# Minibinder design against a bifunctional NMN adenylyltransferase/ADP-ribose pyrophosphatase

A glutamate on a target helix sits at the centre of this site, where the starting binder meets it with a salt bridge, a hydrogen bond and nonpolar packing. The target is the bifunctional nicotinamide mononucleotide adenylyltransferase/ADP-ribose pyrophosphatase from Eubacteriales, possibly just one domain of it. All structures and binding effects here are computed and would need confirming by experiment.

Target sequence: MNANNEENTNWCQSVGGVVLKGNEVLLVRHTYGAGKGRLIIPGGYVKMQETPQAALRREVLEETTIVAEPAGLVGVRFNLKDWYAVFLMEYVSGTPNSDNRENSEALFMDINEAVKAADVPDLTRVILQGVIDNGGNALMNLPFISREKNGEYSYYGI

Starting binder, 66 residues: SMTLPEAIKELVFAGKRFERNPTEESRRELAEAIVRVREIANRQDSPLAEQALALAEYYEQVLAQN

The glutamate is target E62, and the binder approaches the site with helices 1 and 3. Each mutant is compared with the parent, meaning the best design up to that point.

## 1. L48Q and Q51E

The predicted effect of L48Q with Q51E is negative. Both positions lie on binder helix 3, where the parent's L48 rests against target V67 and Q51 against target R57 and V67. The mutant cannot be placed reliably. More polar side chains may suit the valine poorly, but the two edits cannot be judged separately.

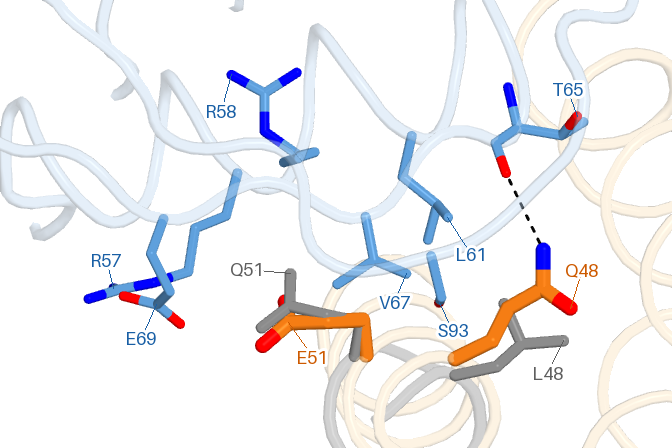
L48Q and Q51E near target R57, L61 and V67, with old side chains in gray, new ones in orange and target residues in blue. In every panel, a dashed line is a polar contact in that particular model; the description keeps to bonds found in a majority of the models.

## 2. L48F and Q51M

Changing the same pair to L48F and Q51M is predicted to impair binding. Phenylalanine and methionine offer target V67 nonpolar surface, yet the binding mode becomes uncertain. Hydrophobicity alone is evidently not enough, and shape or size may matter.

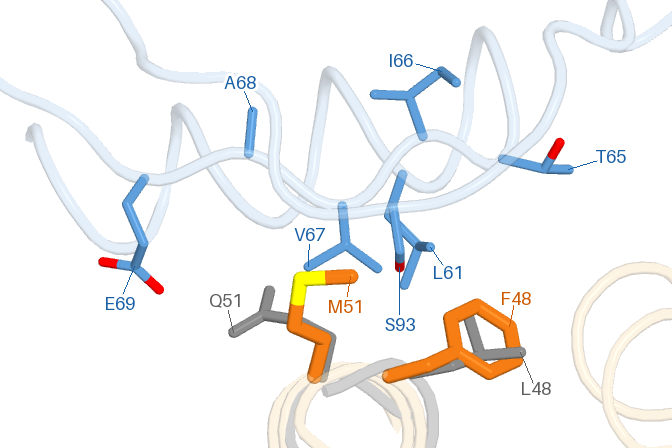
L48F and Q51M, overlaid on the parent's pose, near target L61, T65 and V67.

## 3. L55F

L55F ranks worse than the parent. Binder L55, in the middle of helix 3, nestles against R58, L61 and E62 of the target helix. With phenylalanine there is no dependable arrangement of the complex, which suggests that a broad, rigid ring fits this space less well than leucine.

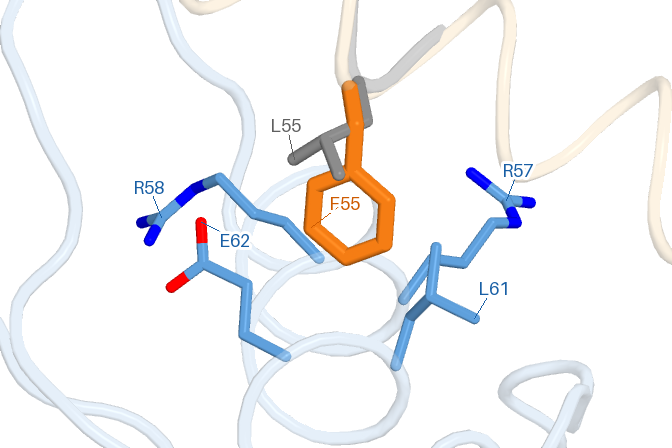
L55F, superimposed on the parent's pose, with target R58, L61 and E62.

## 4. V12Y and Y58Q

Together, V12Y and Y58Q are expected to hurt. In the parent, V12 on helix 1 touches target E62, while Y58 on helix 3 lies against target K47 and R58. The mutant's placement is unclear. Crowding near the glutamate or loss of the ring beside the basic residues could be responsible.

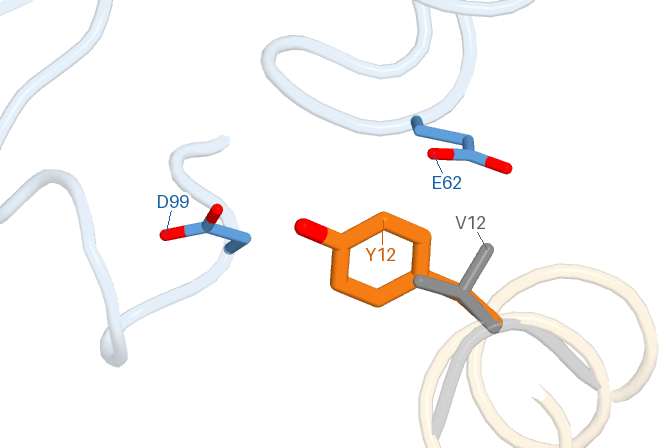
V12Y, laid over the parent's pose, beside target E62 and D99.

## 5. P47I and Y58E

The combination of P47I and Y58E is predicted to be deleterious. Binder P47, at the start of helix 3, contacts target V92. A glutamate replacing binder Y58 might in principle pair with target K47 or R58, but no trustworthy complex emerges. Either the lost ring or the lost proline could account for this.

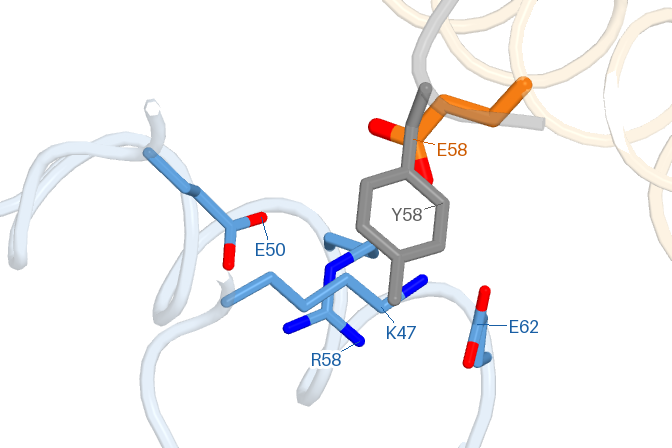
Y58E among target K47, E50, R58 and E62.

## 6. K16R

K16R is predicted to impair binding. The parent's K16, on helix 1, forms a salt bridge with target E62. Arginine keeps the positive charge in a larger, flatter group, but the mutant has no well-defined position on the target. The contacts do not explain why.

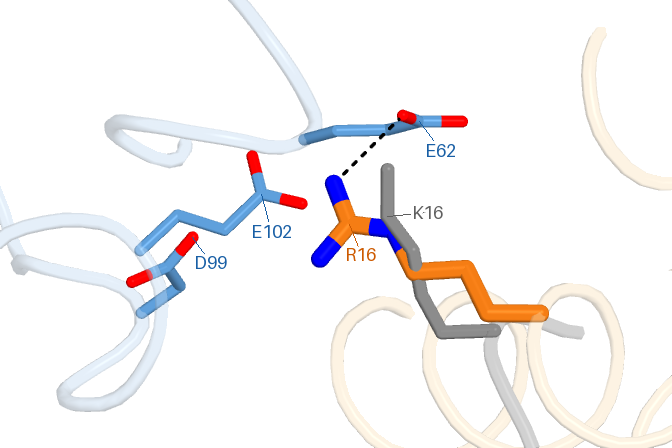
K16R with target E62, D99 and E102.

## 7. Y59F

For Y59F the predicted effect is negative. Binder Y59, on helix 3, hydrogen-bonds to target E62, and phenylalanine lacks the hydroxyl that can serve as donor. The docking becomes uncertain, consistent with that bond helping to hold the helix in place.

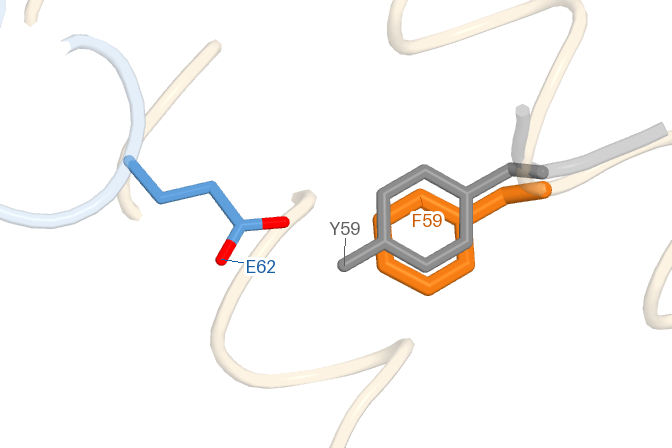
Y59F next to target E62.

## 8. K16R and Q51A

K16R with Q51A ranks far better than the parent. Where binder K16 paired with target E62, R16 forms salt bridges with D99 and E102 in a target loop and also lies against E102. Binder A51 keeps the glutamine's contact with target V67 and exchanges R57 for L61.

Since K16R alone ranks worse, Q51A matters in this combination. A small side chain may let helix 3 settle against the target so that the arginine can reach the acidic loop. Q51A is not tested alone, and both edits pass into the new parent.

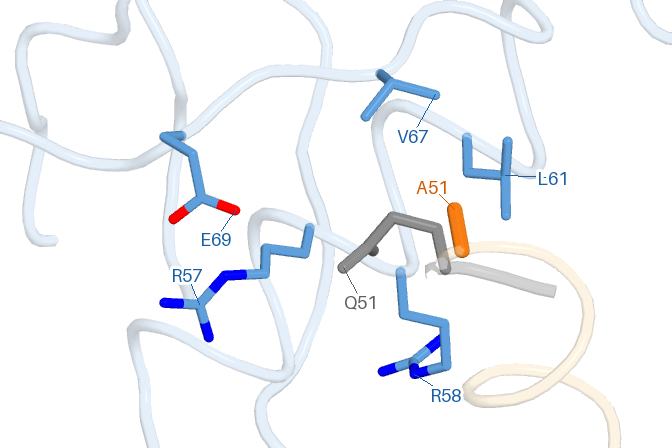
Q51A near target R57, L61 and V67.

## 9. E29K and E50Q

E29K plus E50Q is predicted to be neutral. Binder positions 29 (helix 2) and 50 (helix 3) make no lasting contact with the target before or after, which probably explains why the change in charge matters so little. Neither edit is kept.

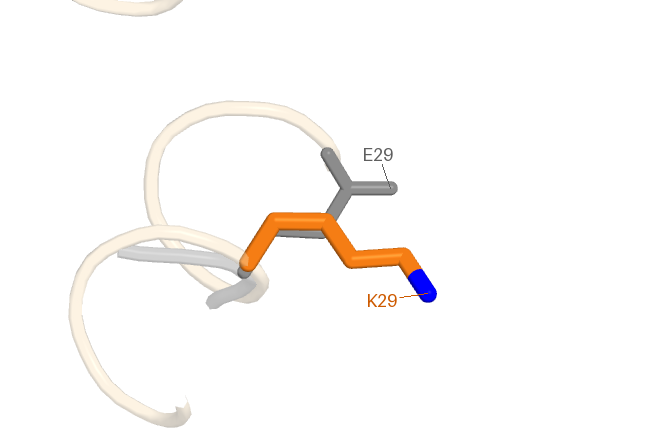
E29K, with no target residue close enough to be drawn.

## 10. P5E and K9F

P5E with K9F is expected to hurt badly. On helix 1, the parent's P5 has no stable target contact, but K9 hydrogen-bonds to target N97 and the backbone of S98, and leans on D99. A phenylalanine side chain cannot make those bonds, a possible reason the mutant fails to dock convincingly. The share due to P5E is unknown.

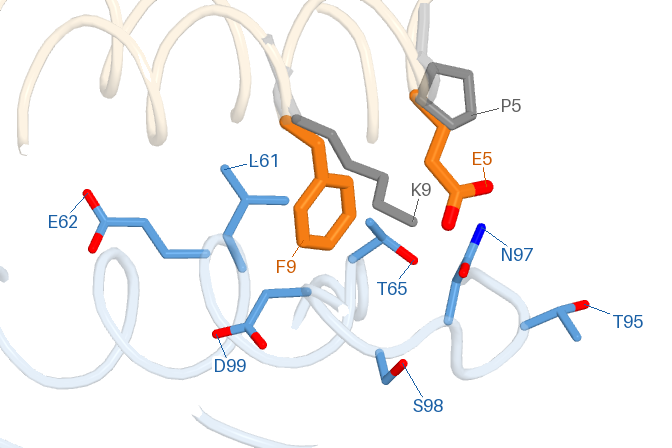
P5E and K9F, overlaid on the parent's pose, near target T65, N97, S98 and D99.

## 11. L48V and L55Q

The predicted effect of L48V with L55Q is strongly negative. Valine shortens the binder side chain that touched target V67, and glutamine puts a polar amide where leucine met target R58, L61 and E62. No reliable complex results. Poorer packing along helix 3 is plausible, though neither edit is isolated.

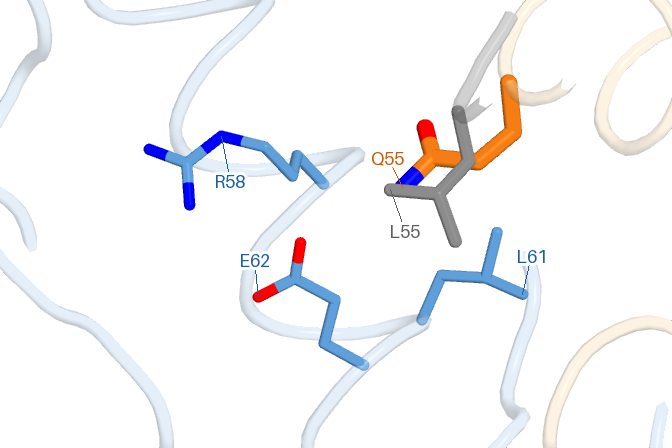
L55Q facing target R58, L61 and E62.

## 12. K9F

On its own, K9F ranks far worse. The binder gives up the lysine's hydrogen bonds to target N97 and S98, along with a positive charge near D99, and its position becomes uncertain. In this parent, the ring apparently cannot make up for them, and P5E is not needed to produce a large loss.

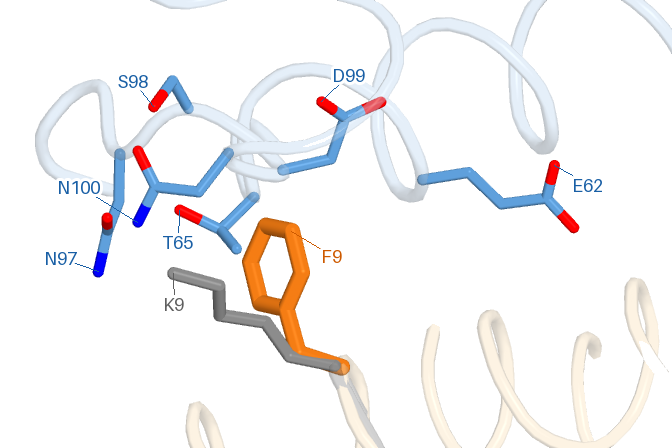
K9F, superimposed on the parent's pose, with target T65, N97, S98 and D99.

## 13. V12Y and A51Y

V12Y and A51Y together are predicted to be highly deleterious. The parent's V12 touches target E62, and its A51 touches target L61 and V67. With tyrosine at both, there is no settled binding mode. Two large rings may hold the helices off the target, although one could be enough.

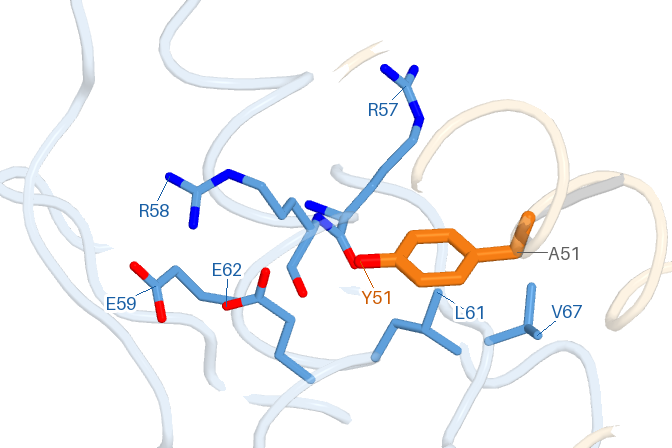
A51Y, laid over the parent's pose, near target R58, L61, E62 and V67.

## 14. Y59S

Y59S is expected to hurt. The hydrogen bond from binder Y59 to target E62 disappears, and serine makes no persistent contact in its place. Taken with Y59F, this suggests that the position needs both a hydroxyl and the tyrosine's reach.

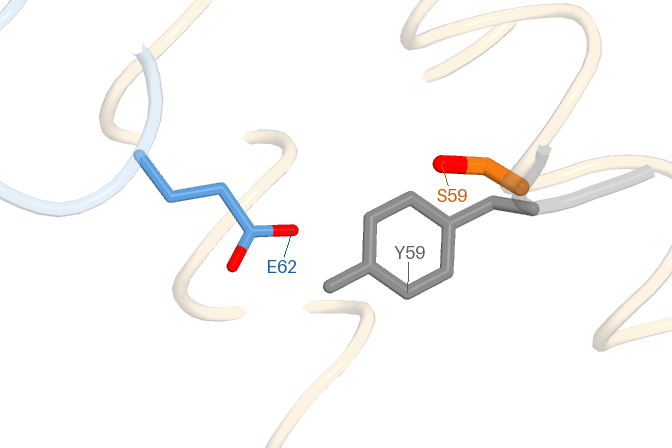
Y59S beside target E62.

## 15. K9F and L48E

K9F with L48E is predicted to improve binding. Binder F9 trades the lysine's hydrogen bonds for packing across target T65, N97, S98 and D99. Binder E48 leaves the leucine's partner, target V67, to lie against S93 and G94, hydrogen-bonding to S93 and the G94 backbone.

Elsewhere, binder P5 now touches target T65, F13 reaches target D99, and E10 forms a salt bridge with target R101. Binder A51 loses target V67, and Y58 loses target K47.

K9F alone ranks far worse against the same parent, so the ring's value depends on its context. The new hydrogen bonds from E48 may anchor a shifted pose that accommodates it. L48E is not tested alone, and both edits are carried forward.

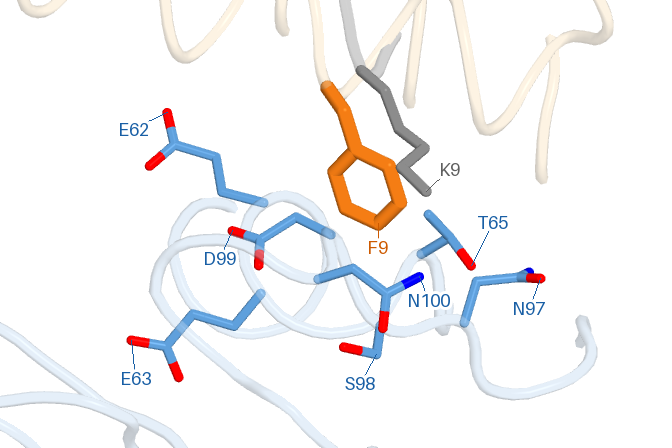
K9F among target T65, N97, S98 and D99.

## 16. F9A

F9A ranks far worse than the parent. Alanine removes the ring that spans target T65, N97, S98 and D99, and the binder can no longer be placed with confidence. A methyl group offers neither phenylalanine's surface nor lysine's hydrogen bonds, so this loop probably needs a side chain large enough to engage it.

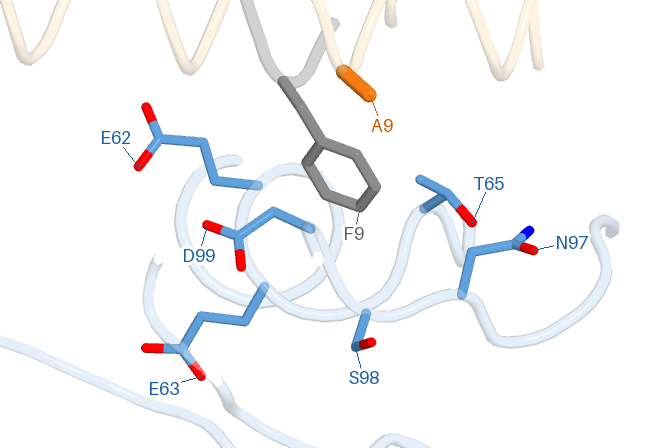
F9A with target T65, N97, S98 and D99.

## 17. Y58F

Y58F is predicted to be beneficial. Binder Y58 touches only target R58 in the parent, whereas F58 lies against both K47 and R58. Binder E19 also gains a salt bridge with target K47. Dropping the hydroxyl may let the ring sit more snugly along these long basic side chains. The edit is kept.

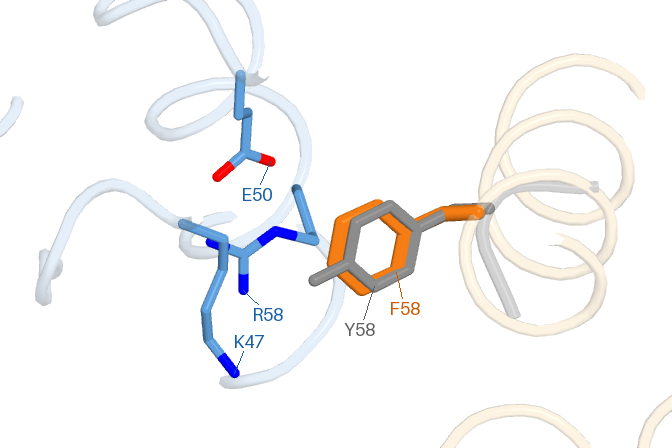
Y58F near target K47, E50 and R58.

## The final design

The best design is mutant 17, which carries K9F, K16R, L48E, Q51A and Y58F. It ranks far better than the start, and its interface is predicted with confidence.

Final sequence: SMTLPEAIFELVFAGRRFERNPTEESRRELAEAIVRVREIANRQDSPEAEAALALAEFYEQVLAQN

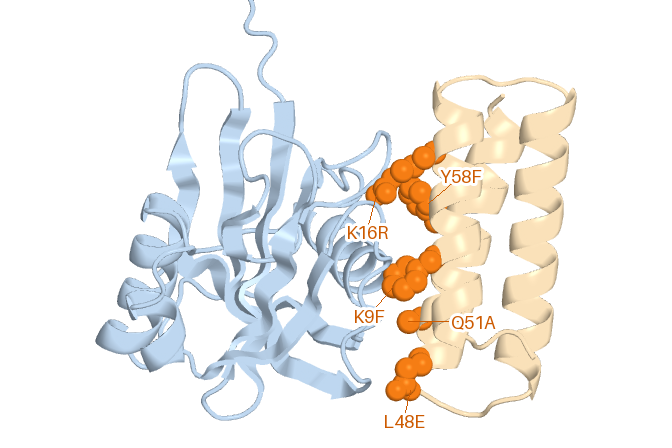
The whole final complex, with the target in pale blue, the binder in pale orange and side chains that differ from the start as orange spheres.

## What this target wants from a binder

On the target helix, the predictions favor close nonpolar packing around L61 and E62, supplied by binder I8, V12, A51 and L55, with Y59 hydrogen-bonding to E62. Binder R16 bridges target E62 and E102 in the final model, though arginine ranks better only in company with A51.

On the target loop from N97 to E102, they favor the rings of binder F9 and F13, with E10 opposite target R101. F9 is favored together with E48, which hydrogen-bonds to target S93 and G94 while binder P47 touches target V92 and S93. At target K47 and R58, a phenylalanine at binder position 58 is preferred to tyrosine, with binder E19 pairing with the lysine.

The predictions disfavor phenylalanine at binder position 55, loss of the hydroxyl or the ring at 59, alanine at 9, and F9 while 48 is still leucine. Tyrosine at 12, large side chains at 51, glutamine at 55, and glutamine or glutamate at 58 also look unfavorable, but only on the evidence of double mutants. Edits that rank worse alone can be worth retrying with a partner elsewhere in the interface.